# Mutating a nanobody against an archaeal SWIM-type domain protein

The target is a SWIM-type domain-containing protein from a Thorarchaeota archaeon, and the sequence may cover only one domain.

Target sequence: MVLNMHEANMIAEPEISQETIQYFRDRYGNRFIRALRAVEEGNVKLYTFQPSGTSLWVVSGREHDYLVMPSVFCSCRSFYQDVVIARKAPFCYHLLAQRIAEIRGQYKTINESDSARRSLLAMLRNAV

The site spans helices (around M5 to A12 and R99 to R104), strands (L46, T48, S55, W57, T109) and loops (P70, G105, Y107).

Starting nanobody: EVQLVESGGGLVQAGGSLRLSCVASGIIIRLNLMAWYRQPPGNERDWVATIKGDNINYADSVKGRFTVSRDNAKNTLYLQMNSLEPEDTATYYCWDGPLAIWGQGTLVTVSS

Predicted structure:
């Protein structure tokens, strides 16, 4: 799971304290800084689809958009190489960005029909 | 484990009022995109209302009669239903947008 309930409560505070920043920097390093930046720059989006009620998270990088499934998956190379294969990190910065954005309510919401879901997924796969 | 549990449904006469609750566990809902939906017997699921932060939107059919509110201390979303009509008879569902999670629903029956 990306951030337990205690860590989620720390991130949920209206103003993130220096103690909180130091805690996350010590645990997650540069992934935390990059994640915060992605959230602050508006790069985390939640797509919702009707009538199914399904959702997709997308985190935008500099040149690519990445599919994020909360606590499960990210389509970036770092997730595959560092999290799944090498087990050097518990998650990539995109997963952390999605989690911070969710906790803080800092994400763009885009409502689409279910037919648009397939097109979005195809676009994300082709951008590898 | 993340769960949404609706309650407060029941039988009510037309013109009456009812308050539904949706208790969330395993997530903090304070700022989440959340919604109420309803499924009338034998029909498709209809959107009722959506909340994100302080922004609340309602379906035209319930505007002025239904009110969404949230109690952050109890991590609970509410639907206050007033001036109920037989057409409001449905199973009411709570939905969390971030995880696309549904509650199990609570039945509201409005009699003539």

Numbering is sequential along each chain, not an antibody scheme. All structures and binding outcomes here are computed, not measured. Each mutant is made from and compared with the incumbent, the best design so far.

## Mutant 1

The binder changes R to E at position 30 and L to S at position 33, both in CDR1. R30 hydrogen-bonds to the target's A12 backbone, and L33's backbone to target Y107. The predicted effect is strongly negative. No reliable binding pose emerges, and the charge reversal cannot be separated from the loss of hydrophobic bulk.

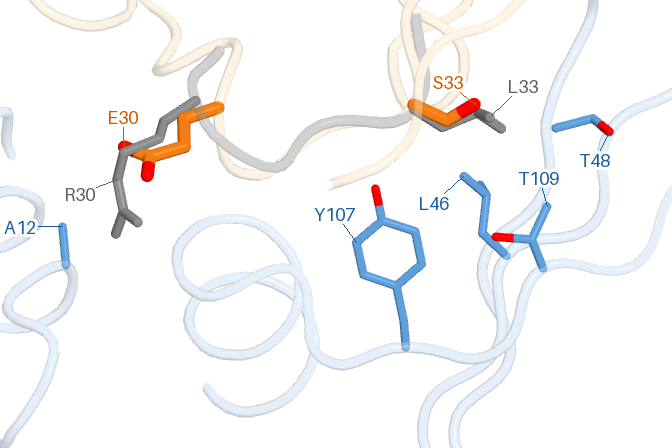
R to E at position 30 and L to S at position 33, overlaid on the earlier pose near target A12, Y107 and T109, with old side chains gray, new ones orange and target residues blue. Here and below, any dashes link polar atoms that lie close in one sampled model; the discussion ignores those that don't recur across predictions.

## Mutant 2

In CDR3, the mutation is G to V at position 97, where the backbone hydrogen-bonds to target S55. The predicted effect is sharply negative, and the pose becomes uncertain. Lying against a target strand probably leaves little room for a side chain.

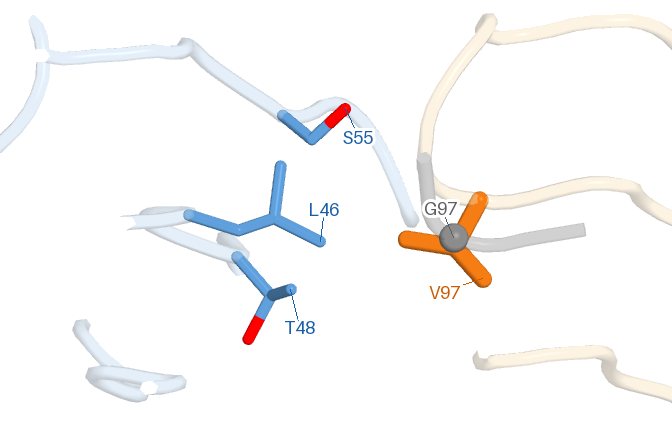
G to V at position 97, near target L46, T48 and S55.

## Mutant 3

The same glycine, bonded to target S55, changes from G to R at position 97. A large negative effect is predicted, without a trustworthy pose. A flexible, charged side chain fares like a branched, hydrophobic one, suggesting that glycine's smallness or backbone freedom matters.

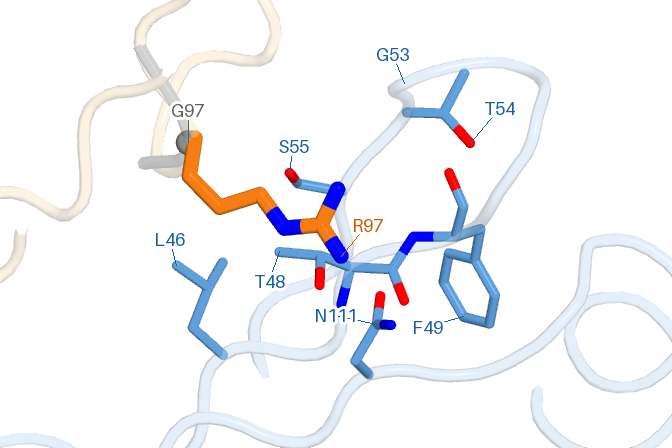
G to R at position 97, overlaid on the earlier pose near target T48 and S55.

## Mutant 4

CDR1 takes I to T at position 28 and L to I at position 33. I28 rests on target M5 and N9, while L33 bonds through its backbone to target Y107. The predicted effect is negative. I33 keeps that bond and adds target T109, but T28 makes no lasting contact and binder R30 loses its bond to A12. Weaker hydrophobic contact with the helix may contribute.

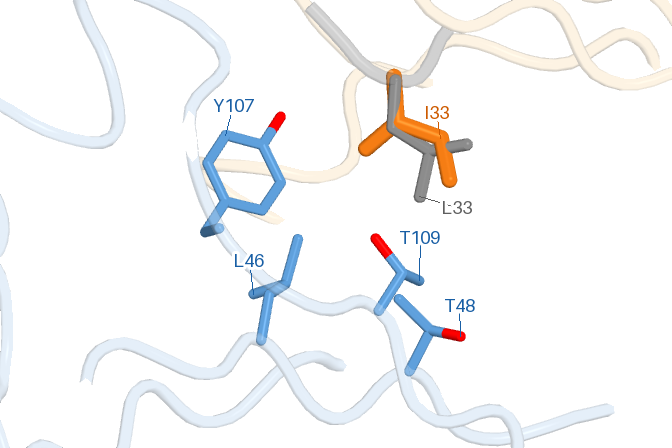
L to I at position 33, near target Y107 and T109.

## Mutant 5

CDR3 takes P to L at position 98 and A to G at position 100. P98 nestles against target L46, W57 and E102, with a backbone hydrogen bond to W57; A100 touches target T54. The predicted effect is heavily negative, leaving no credible pose. Either mutation could loosen the loop.

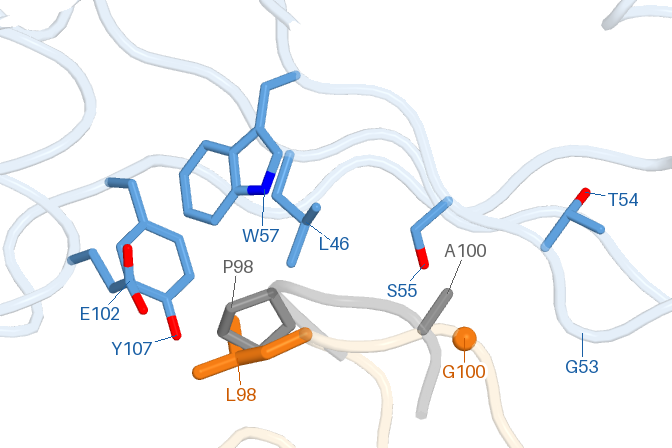
P to L at position 98 and A to G at position 100, near target L46, T54 and W57.

## Mutant 6

The mutation is L to F at position 31, where the CDR1 leucine lies against target R104 and G105. The predicted effect is positive, making this the incumbent. F31 retains R104 but not G105, and binder I28 now also reaches target A12. The flat ring may suit the arginine's side chain and settle CDR1 against the helix.

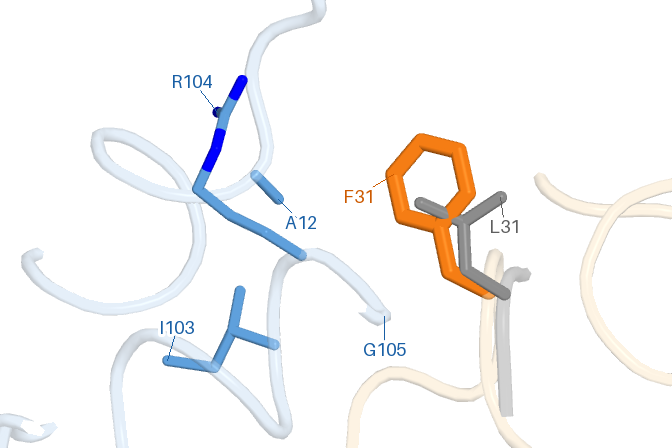
L to F at position 31, near target A12, R104 and G105.

## Mutant 7

This mutant pairs I to D at position 27 with R to L at position 30, both in CDR1. I27 grazes target E102, and R30 leans on target P14. The prediction is for a strongly negative effect. With no dependable pose, repulsion between D27 and E102 is only a guess, and losing the arginine could matter as much.

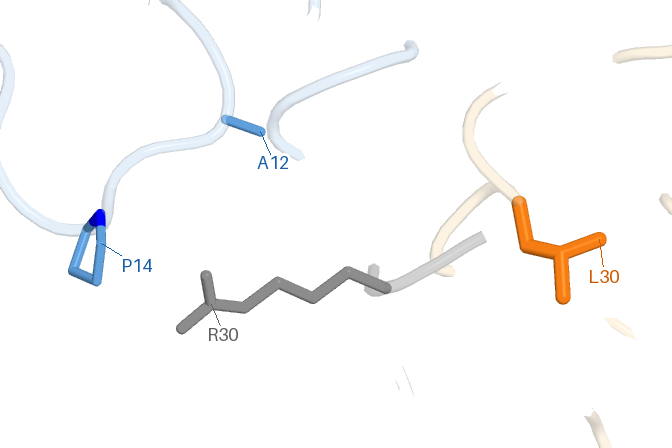
R to L at position 30, overlaid on the earlier pose near target A12 and P14.

## Mutant 8

The mutations are K to R at position 52 (CDR2) and L to T at position 99 (CDR3). K52 lies along target Y107 and bonds to its backbone; L99 touches target P70. The predicted effect is strongly negative. R52 adds hydrogen bonds to target G105 and T109, while T99 leaves P70 and only brushes target E102. Threonine may be too small here.

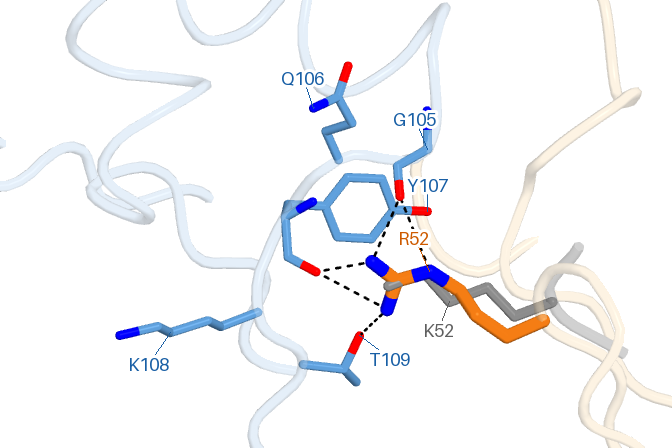
K to R at position 52, near target G105, Y107 and T109.

## Mutant 9

The same residues, at target Y107 and P70, now change from K to H at position 52 and L to R at position 99. A positive predicted effect makes this the incumbent. H52 lies against Y107 and bonds to the target's G105 backbone. Binder R99 forms a salt bridge with target E102, despite the nearby positive charge of the target's own R99. Binder L33 now rests on target Y107 and T109, and binder W102 bonds to the target's S52 backbone. Charge pairing plausibly helps, but neither mutation is isolated.

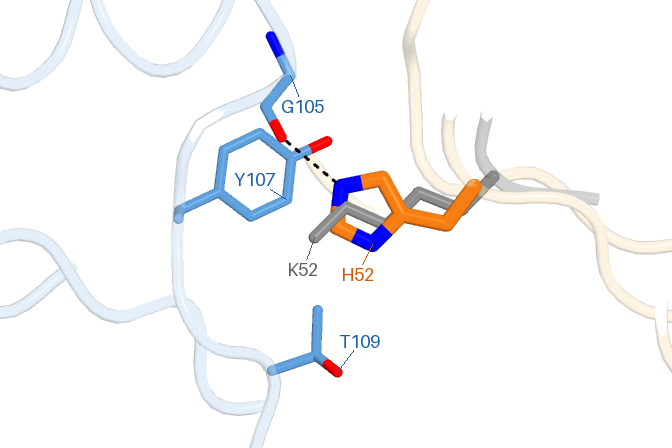
K to H at position 52, near target G105, Y107 and T109.

## Mutant 10

R to S at position 99 replaces the binder arginine paired with target E102. The predicted effect is steeply negative, and no convincing pose remains. Serine has neither bulk nor charge, so either loss could be responsible.

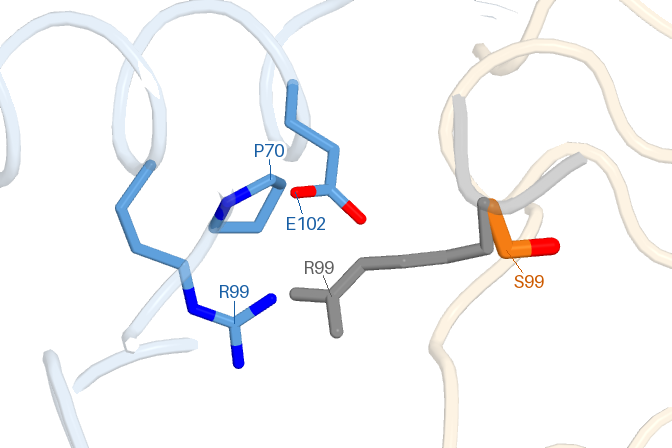
R to S at position 99, overlaid on the earlier pose near target P70, R99 and E102.

## Mutant 11

L to M at position 33 alters the residue resting on target Y107 and T109. Here the predicted effect is negative. M33 keeps those contacts, including the backbone bond to Y107, and adds target T48. The contacts do not explain the decline.

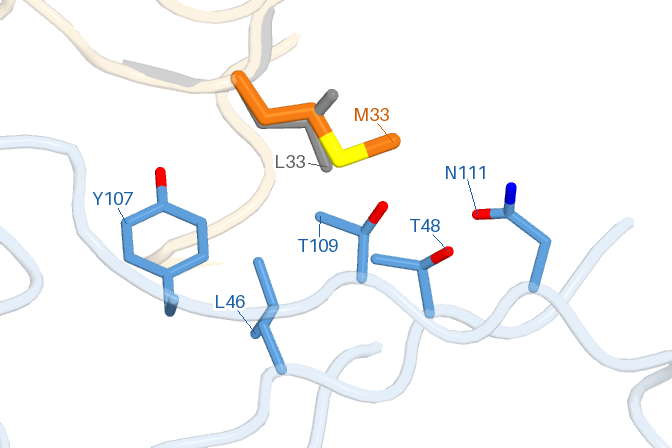
L to M at position 33, near target T48, Y107 and T109.

## Mutant 12

CDR3 changes G to K at position 97 and R to Y at position 99, residues that bond to target S55 and E102 respectively. The predicted effect is strongly negative, with the pose unresolved. Given mutants 2 and 3, losing glycine may be enough, so tyrosine cannot be judged.

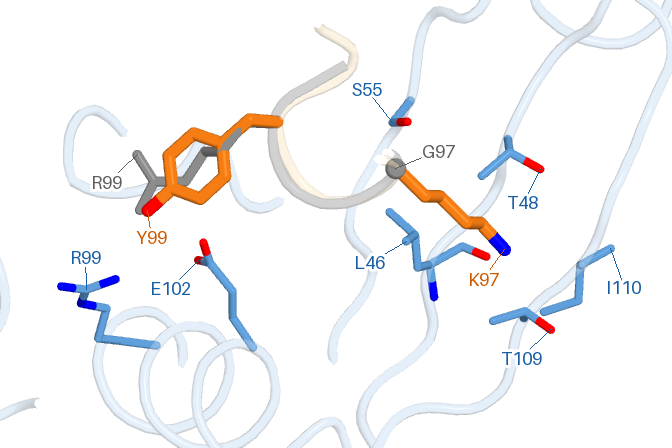
G to K at position 97 and R to Y at position 99, overlaid on the earlier pose near target S55 and E102.

## Mutant 13

L to F at position 33 accompanies R to E at position 99. The leucine contacts target Y107 and T109, and the arginine target E102. A large negative effect is predicted, and no pose is secure. Glutamate could repel E102, or the ring could crowd the target's strands.

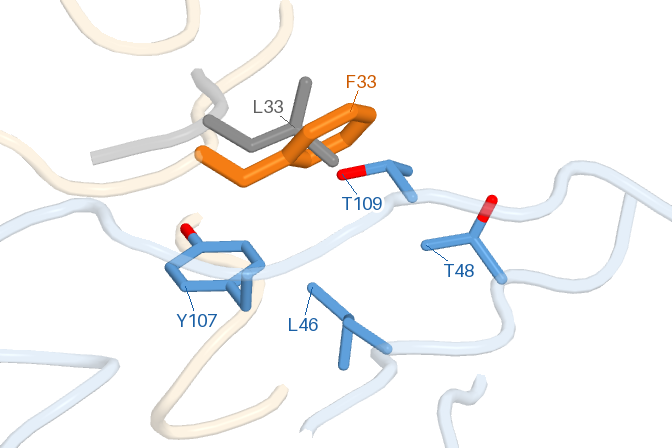
L to F at position 33, near target T48, Y107 and T109.

## Mutant 14

The mutations are I to V at position 27, which skims target E102, and P to A at position 98, which sits against target L46, W57 and E102. The predicted effect is severely negative. V27 has no stable contact. A98 keeps the W57 backbone bond and E102 contact but no longer packs against L46 or W57. Proline's ring probably fills that hydrophobic patch better, though valine may share the blame.

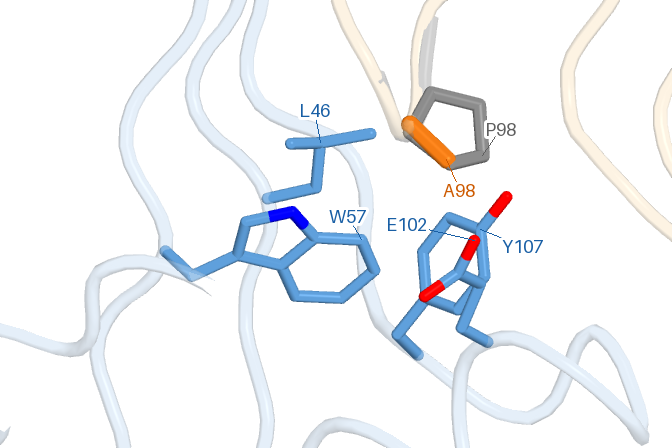
P to A at position 98, near target L46, W57 and E102.

## Mutant 15

I to V at position 27, at the edge of target E102, now joins L to S at position 33, beside target Y107 and T109. The predicted effect is strongly negative. S33 keeps leucine's contacts and hydrogen-bonds to T109, and binder F31, W47 and H52 gain contacts. However, V27 is disengaged and binder I28 loses target M5, A8 and N9. Release of that helix may outweigh the gains.

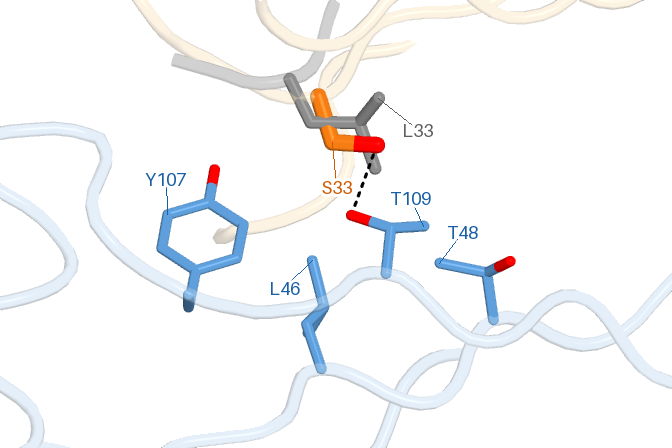
L to S at position 33, near target Y107 and T109.

## Mutant 16

This mutant has N to R at position 32 (CDR1) and G to N at position 53 (CDR2). N32 only grazes target E102 and Y107, and binder G53 makes no consistent contact. The predicted effect is positive, and both mutations enter the incumbent. R32 forms a salt bridge with E102, N53 bonds to the target's G105 backbone, and binder F31 gains target A12. Binder L33 loses Y107 and T109. The new polar pairings probably compensate, though their shares are unknown.

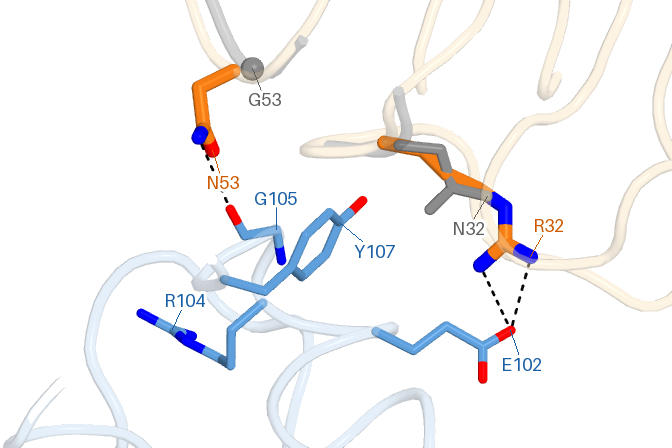
N to R at position 32 and G to N at position 53, near target E102 and G105.

## Mutant 17

The mutations are N to R at position 53 and R to I at position 99. N53 bonds to target G105; binder R99 touches target P70 and pairs with E102. The predicted effect is neutral, so the incumbent stays. R53 bonds to the target's R104 backbone and joins binder H52 against G105. I99 only brushes E102, and binder W102 loses its bond to target S52. Gains may offset losses, or binder R32 may make this salt bridge dispensable.

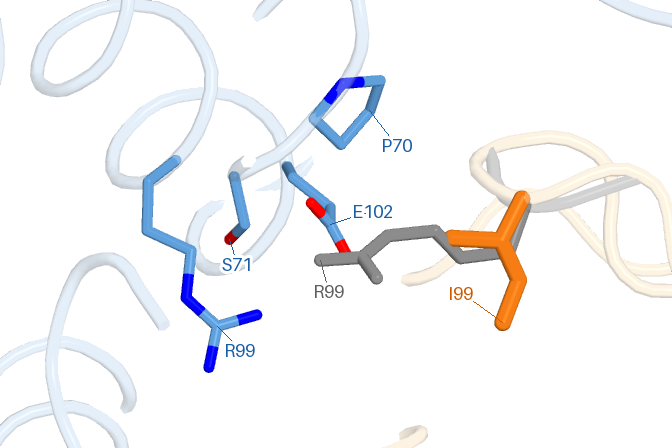
R to I at position 99, near target P70, R99 and E102.

## Mutant 18

H to F at position 52 comes with G to R at position 97. H52 contacts target G105 and Y107, and G97 bonds to target S55. The predicted effect is strongly negative, with no reliable pose. Phenylalanine cannot make histidine's side-chain hydrogen bonds, but this arginine alone disrupted the pose in mutant 3.

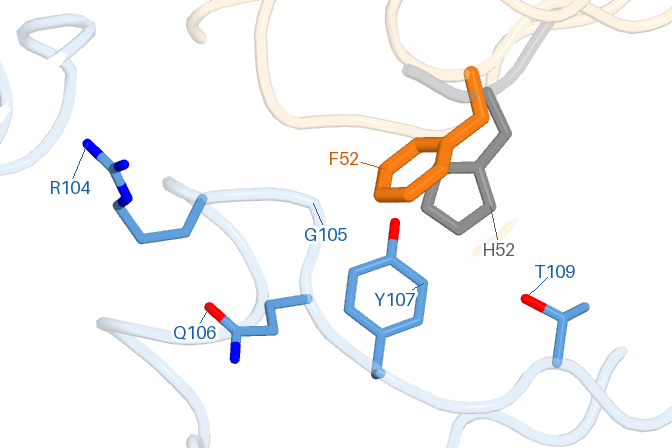
H to F at position 52, overlaid on the earlier pose near target G105 and Y107.

## Mutant 19

G to D at position 26 changes a CDR1 residue in glancing contact with target M5. Essentially no effect is predicted, and the incumbent stays. D26 touches M5 just as lightly, suggesting a peripheral position.

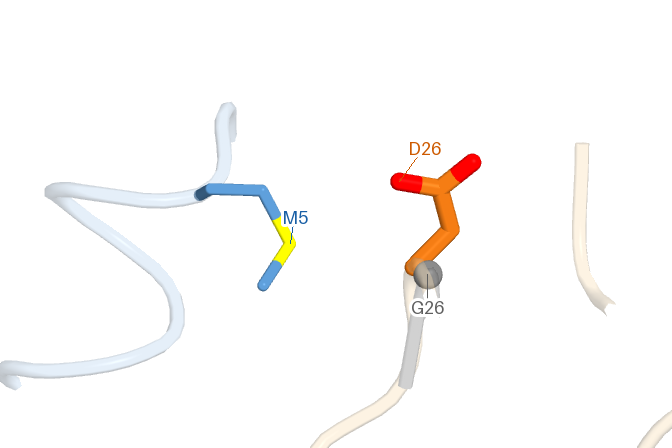
G to D at position 26, near target M5.

## The final design

The best design is mutant 16, carrying binder F31, R32, H52, N53 and R99. Its predicted improvement over the start is large, and its modelled interface is confident.

Final sequence: EVQLVESGGGLVQAGGSLRLSCVASGIIIRFRLMAWYRQPPGNERDWVATIHNDNINYADSVKGRFTVSRDNAKNTLYLQMNSLEPEDTATYYCWDGPRAIWGQGTLVTVSS

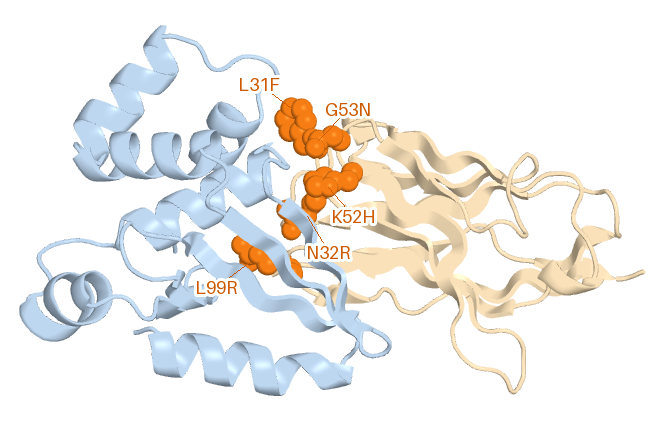
The final complex, with the target pale blue, the binder pale orange and side chains that differ from the start as orange spheres.

## What this target wants

In CDR3, the predictions favor glycine at binder position 97, against target S55, and proline at 98, on target L46 and W57. Binder W95 on target T48 and G53, A100 on T54, and framework Y37 and W102 at Q50 and S52 complete this face, though none is tested alone.

In CDR1, they favor hydrophobic I28 along the target's M5 to A12 helix, R30 at A12 and P14, and aromatic F31 on R104. Target E102 appears to welcome arginine from binder positions 32 and 99, although isoleucine at 99 is tolerated alongside R32 and R53. In CDR2, hydrogen-bond donors at 52 and 53 suit the target's backbone around G105.

The predictions argue most clearly against replacing G97, placing serine at 99 or putting methionine at 33. Replacing binder I27, I28, R30 or P98 also looks risky, on evidence from paired mutations only. Extra contacts alone do not ensure better predicted binding, especially when the hydrophobic ones are lost.